Side-chain substitutions in a minibinder for a periplasmic protein

Our target was a periplasmic protein, or possibly one domain of it. Its site combined a largely hydrophobic N-terminal helix with the face of a neighbouring sheet.

Target sequence: MFKKVILFFLMGFALLQANSLDKCDNTAVVSNLKEKIPSEIFKNLYELSRLKAQGIDYEDYAKGLKEIAKHDGMVNYTDMIEINSISNFDLNFDSCMATINAALKGEQRKGLWSVVYKVSNINQVKITDITYINGDFQ

The binder was a 75-residue, four-helix design.

Starting sequence: MRELLRRIAEALARTIEERDLDSADEIVDAADDAIEELADPDERETAAVMFFTSLKYNAGPAGEELFNLWLRRYQ

This is the structural model for those sequences.
């Protein structure tokens, strides 16, 4: 069963790559995706942290980020995230995926994330999942 | 990148069948080998992320197992 499921996926995946759609990476979609990524990264970093176990909820975490951003002269804490690159492709018929290289400004800490997102008929983006892959945030 | 991912999928499928691979460890190893062989050095990380994330979301519990094993080794 395990081997057969994987073989079936590999056949379908190869066919999908030959017949991709441009819905995932047009200019409007990429712009909307970039706008939403920083807040999702901070939510992910909170999930990776020990803060929840220490009794610090996300709102308290975000307040701390806002204090740091003010001291660094930034308008919004999401400006602390610099997106260095995005690579997009179709994940399946319903969803898109992007690989995100991003860094925290001023800390020289970098990371790689995978995001899964959906695109509406008007090119609006909803991020449905984010996974930390590698970098300086463990 | 799409052509590269297609080639990786085809190479892995062939290896699984030819060697009768049946464990997550063997399949991740074979996938890593295919990526190393087929991808240029500057594309390997992105190709691996895209390939294993696609397994996670499209191949059910089996794909999740391969992704988690790959991710643990990669990190």

The binder's first helix lay along the target's helix, its third reached across to the sheet, and its fourth touched both. Every structure and binding effect described here was computed, and none was measured. Each mutant was made from, and compared with, the reference, meaning the best design up to that point.

Mutant 1. We began with Met50Phe, in the binder's third helix, where methionine lay against the target's Ser87, Asn88, Phe89 and Met97. The substitution was predicted to impair binding severely. No reliable complex emerged, perhaps because this version of the interface could not accommodate a rigid ring in place of a flexible chain.

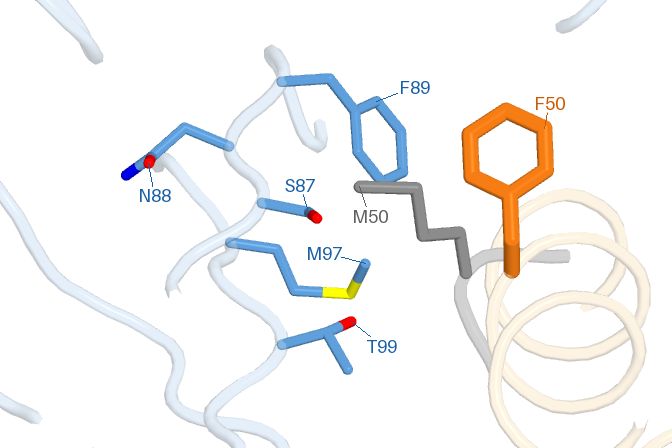
Met50Phe overlaid on the reference pose near target Ser87, Asn88, Phe89, Met97 and Thr99, with the old side chain gray, the new one orange and target residues blue. Each close-up shows one of several predicted models, with close polar atoms joined by dashes; only those that persist from model to model count as bonds in the text.

Mutant 2. Leu69Arg changed a residue of the binder's fourth helix that had no consistent contact with the target. It was predicted to be very harmful, leaving the binder's placement uncertain. The contacts did not explain this, although the leucine may have supported the binder's own fold.

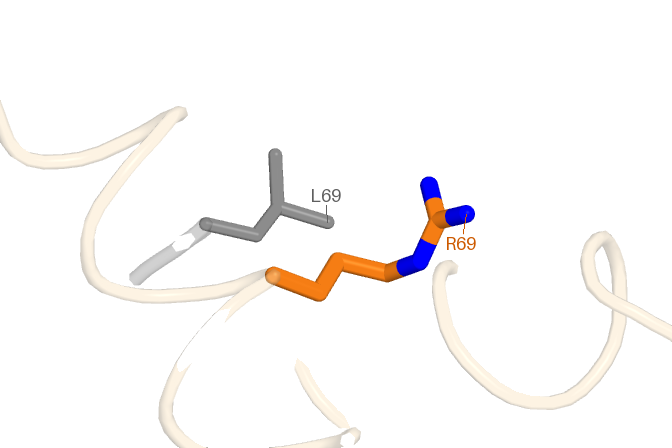
Leu69Arg overlaid on the reference pose, with no target residue near enough to draw.

Mutant 3. At the binder's C-terminus, Gln75Ala removed a glutamine that hydrogen-bonded to the target's backbone at Tyr132 and Ile133. This was predicted to be harmless, though no improvement, and the reference stood. Alanine only grazed the target's Ile133, suggesting that these terminal hydrogen bonds contributed little.

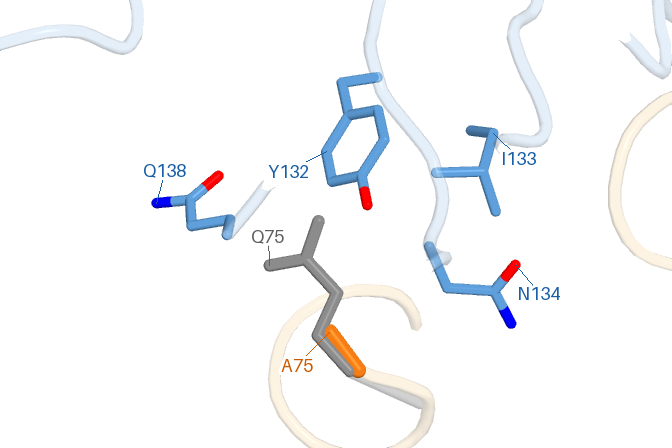
Gln75Ala beside target Tyr132, Ile133, Asn134 and Gln138.

Mutant 4. Lys56Ser shortened a lysine in the binder's third helix that hydrogen-bonded to the target's Thr131. The prediction was that it would impair binding. The complex could not be modelled with confidence; serine presumably lacked the reach and charge suited to this polar patch.

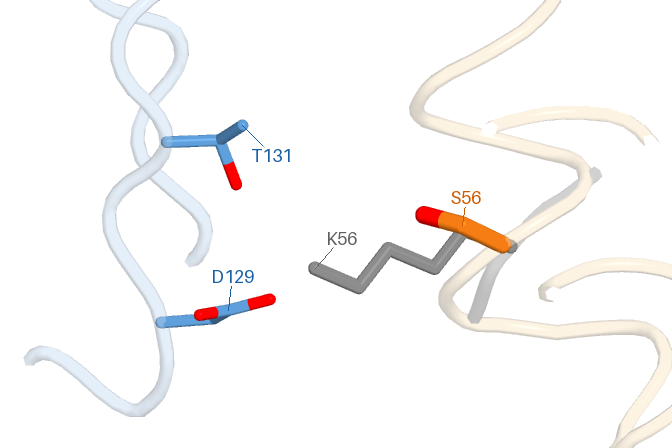
Lys56Ser beside target Asp129 and Thr131.

Mutant 5. Ser54Thr added a methyl group in the binder's third helix, where serine touched the target's Phe9 and Phe13. It was predicted to improve binding greatly, and this mutant became the reference. Threonine kept both aromatic neighbours and probably filled the space beside them better. Elsewhere, binder Ala9 met target Phe13, and binder Thr53 traded its hydrogen bond to target Ser114 for contact with Leu91. Binder Lys56 lost its bond to target Thr131 but formed a salt bridge with Asp129.

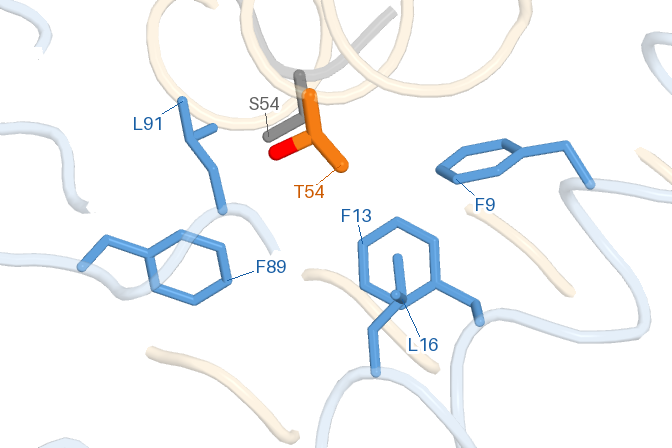
Ser54Thr among target Phe9, Phe13, Leu16, Phe89 and Leu91.

Mutant 6. Val49Ile, Ala62Pro and Leu66Phe came together. The valine, in the binder's third helix, touched the target's Thr99 and Ile133, while the other two, in the fourth, touched its Phe2 and Ile6. The combination was predicted to be very harmful. Ile49 lost target Thr99, Pro62 exchanged target Ile6 for Val5, and Phe66 kept the leucine's partners. Extra bulk or a helical proline may have shifted the fit, but no single substitution could be blamed.

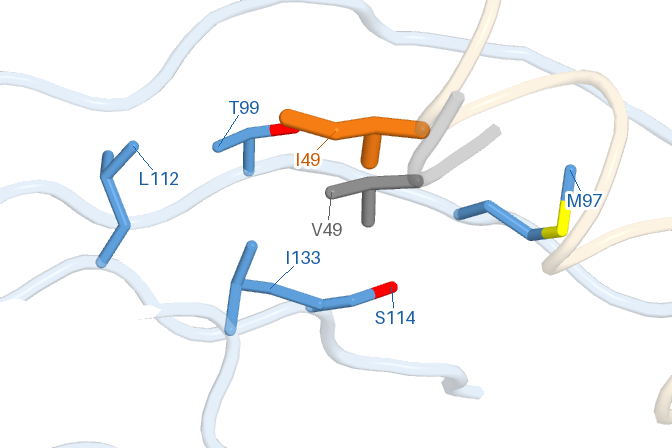
Val49Ile near target Met97, Thr99, Leu112, Ser114 and Ile133.

Mutant 7. Met50Phe was then made in the Thr54 reference, where the binder's methionine touched target Ser87, Phe89, Met97 and Thr99. Binding was again predicted to be severely impaired, with no dependable arrangement of the chains. Evidently Thr54 was not enough to make the ring acceptable.

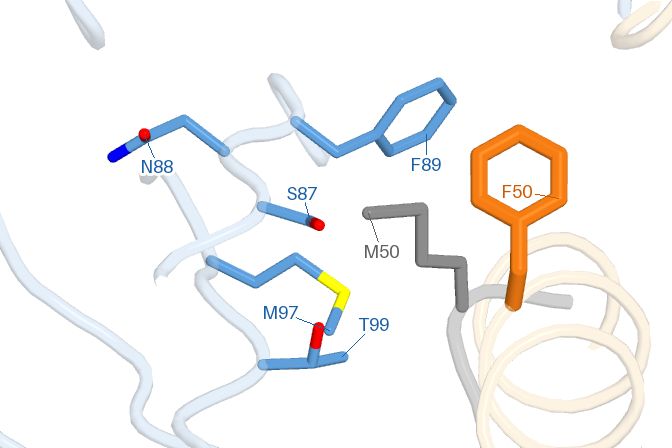
Met50Phe overlaid on the reference pose near target Ser87, Asn88, Phe89, Met97 and Thr99.

Mutant 8. Next came Ile16Val, Val49Leu and Lys56Val. The isoleucine, in the binder's first helix, rested against target Lys3 and Leu7; the valine touched target Thr99 and Ile133; and the lysine paired with target Asp129. Together they were predicted to impair binding severely, and no trustworthy complex resulted. Losing the lysine was a plausible cause, given mutant 4, but the effects could not be separated.

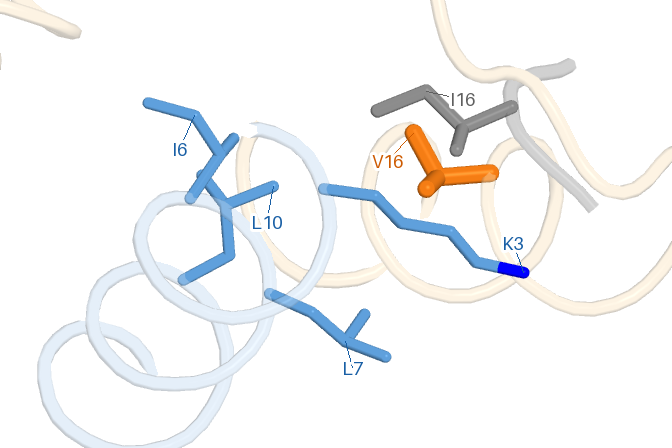
Ile16Val near target Lys3, Ile6, Leu7 and Leu10.

Mutant 9. Leu71Phe enlarged a residue of the binder's fourth helix that leaned on the target's Ile133. The larger side chain was predicted to be very harmful. With the docking left uncertain, we could only infer that the ring fitted poorly against this strand.

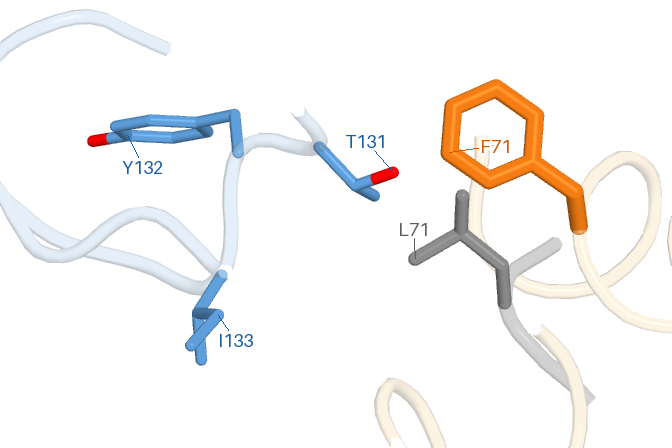
Leu71Phe beside target Thr131, Tyr132 and Ile133.

Mutant 10. In the binder's third helix, Thr46Val swapped a hydroxyl for a methyl on a residue that just brushed target Ser87 and Thr99. This was predicted to impair binding. Valine made firmer contact with target Thr99, but binder Met50 lost that partner and binder Thr53 lost target Leu91. These hydroxyl-bearing neighbours may have suited threonine better.

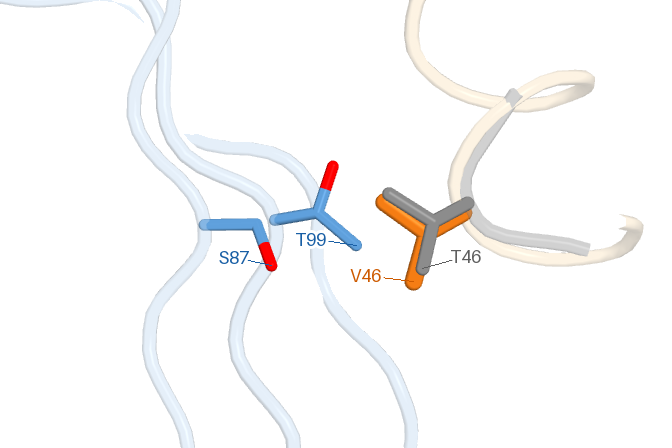
Thr46Val beside target Ser87 and Thr99.

Mutant 11. Lys56Pro replaced the binder's salt-bridge partner for target Asp129. It was predicted to be very harmful and yielded no credible complex. Like serine and valine, proline could not supply the charge, and it probably also distorted the third helix.

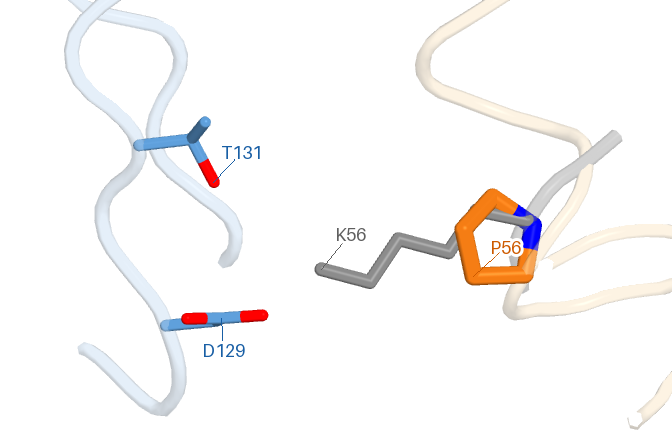
Lys56Pro beside target Asp129 and Thr131.

Mutant 12. Asn58Arg altered a residue late in the binder's third helix that touched target Phe9 and hydrogen-bonded to Asn92 and the backbone of Leu91. A severe impairment of binding was predicted. The binder's position became unreliable, probably because arginine was too long to reproduce the bonds of a compact amide.

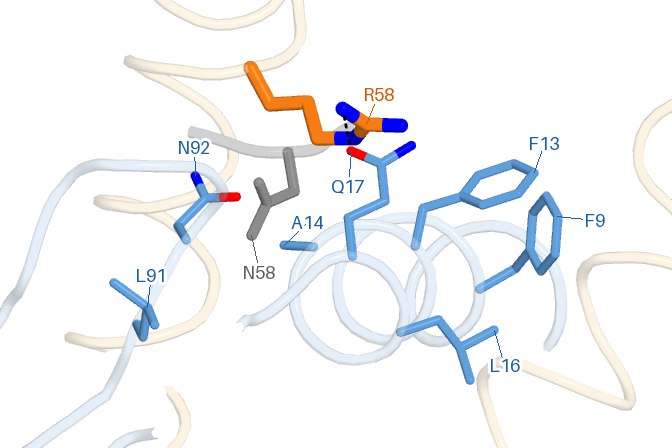
Asn58Arg among target Phe9, Phe13, Ala14, Leu16, Gln17, Leu91 and Asn92.

Mutant 13. Tyr74Ser removed a ring at the end of the binder's fourth helix that lay against target Ile133 and Asn134. The substitution was predicted to be helpful and entered the reference. Serine hardly reached either residue, but binder Glu45 gained a hydrogen bond to target Asn134, and binder Leu71 reached target Thr131. Although binder Met50 and Thr54 lost contact with target Thr99 and Phe9, respectively, removing the ring may have let nearby residues settle closer.

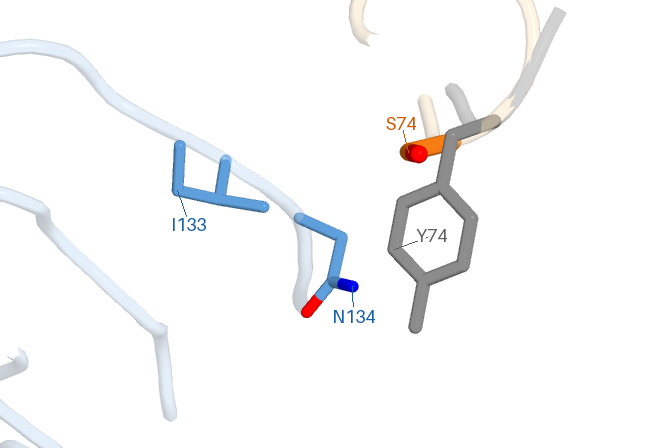
Tyr74Ser beside target Ile133 and Asn134.

Mutant 14. Ala24Pro fell early in the binder's second helix, where alanine touched target Phe2. It was predicted to leave binding about the same, and the reference was unchanged. Proline kept the contact and was probably tolerated because a helix's first turn has little need of backbone NH groups.

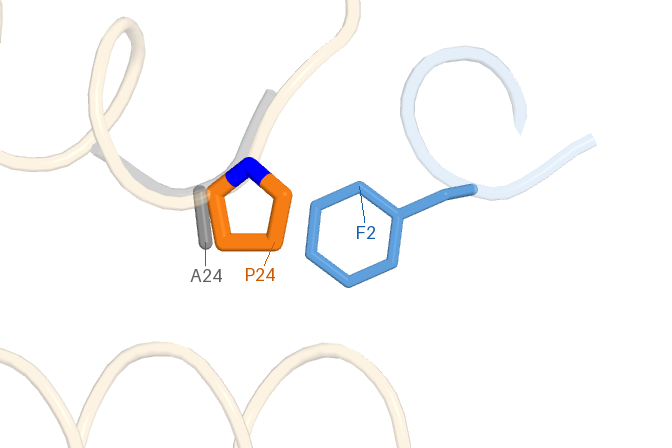
Ala24Pro beside target Phe2.

Mutant 15. Glu45Ala truncated a glutamate in the binder's third helix that touched target Leu112 and hydrogen-bonded to Asn134. The prediction was that this would be harmless, without displacing the reference. Alanine lost the bond and only skimmed Leu112, so that bond was unlikely to explain the gain in mutant 13.

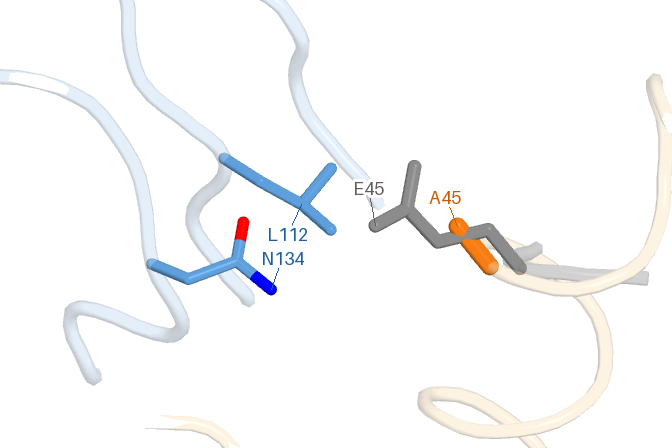
Glu45Ala beside target Leu112 and Asn134.

Mutant 16. Glu17Leu put a hydrophobic side chain in the binder's first helix, where glutamate touched target Leu7. Little change in binding was predicted, and it was not carried forward. Leucine made the same contact, which the glutamate's carbon chain apparently served equally well.

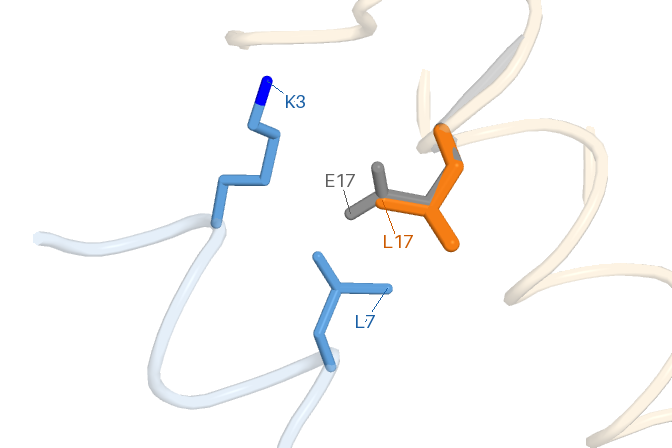
Glu17Leu beside target Lys3 and Leu7.

Mutant 17. Arg6Glu, Ala24Pro and Met50Phe were combined. The arginine, in the binder's first helix, touched target Ala14, the alanine touched target Phe2, and the methionine touched target Ser87, Phe89 and Met97. The set was predicted to improve binding and became the reference. Glu6 and Pro24 kept the old partners, while Phe50 extended the methionine's contacts to target Asn88, Ala98 and Thr99. Why the ring now fitted was unclear: its companions or the inherited Ser74 may have helped, and no substitution could be credited alone.

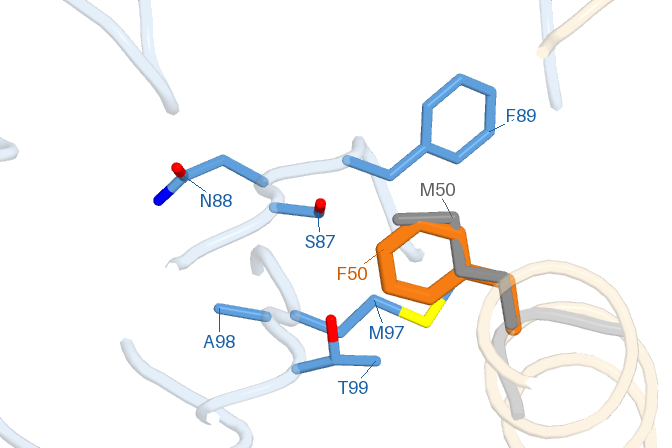
Met50Phe among target Ser87, Asn88, Phe89, Met97, Ala98 and Thr99.

That mutant was the best overall, carrying Arg6Glu, Ala24Pro, Met50Phe, Ser54Thr and Tyr74Ser. It had a confidently modelled interface and was predicted to bind far better than the starting design.

Final sequence: MRELLERIAEALARTIEERDLDSPDEIVDAADDAIEELADPDERETAAVFFFTTLKYNAGPAGEELFNLWLRRSQ

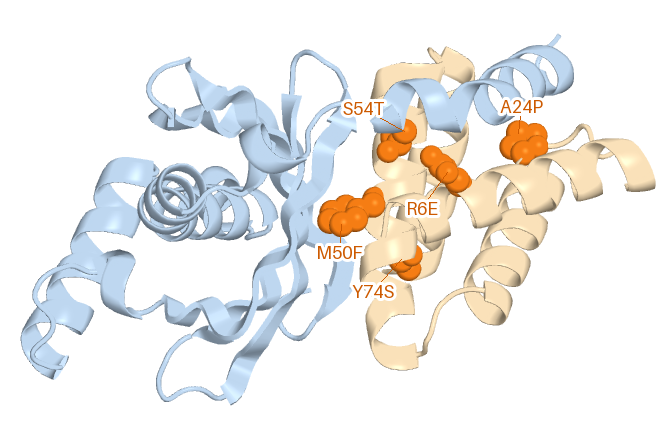
The final complex, with the target pale blue, the binder pale orange and the substituted side chains as orange spheres.

So what did this target want from a binder? The predictions favored nonpolar cover for the target's helix, from Phe2 to Phe13, supplied by binder residues including Leu5, Leu12, Ile16, Phe51, Leu55 and Leu66. The clearest single gain came from threonine at binder position 54, beside target Phe9 and Phe13.

Across the sheet, they favored the binder's third helix presenting a long, positive Lys56 and an aromatic Tyr57 to target Asp129, and a compact Asn58 to target Leu91 and Asn92. Binder position 50 held methionine or, only in the final context, phenylalanine. Near target Ile133, the preference was for leucine at binder position 71 and a small residue at 74, while Glu17, Glu45 and Gln75 were replaceable.

The predictions argued against removing the binder's Lys56, enlarging Asn58 or Leu71, making Thr46 nonpolar, or putting a charge at position 69. They also cautioned against judging a side chain apart from the rest of the design.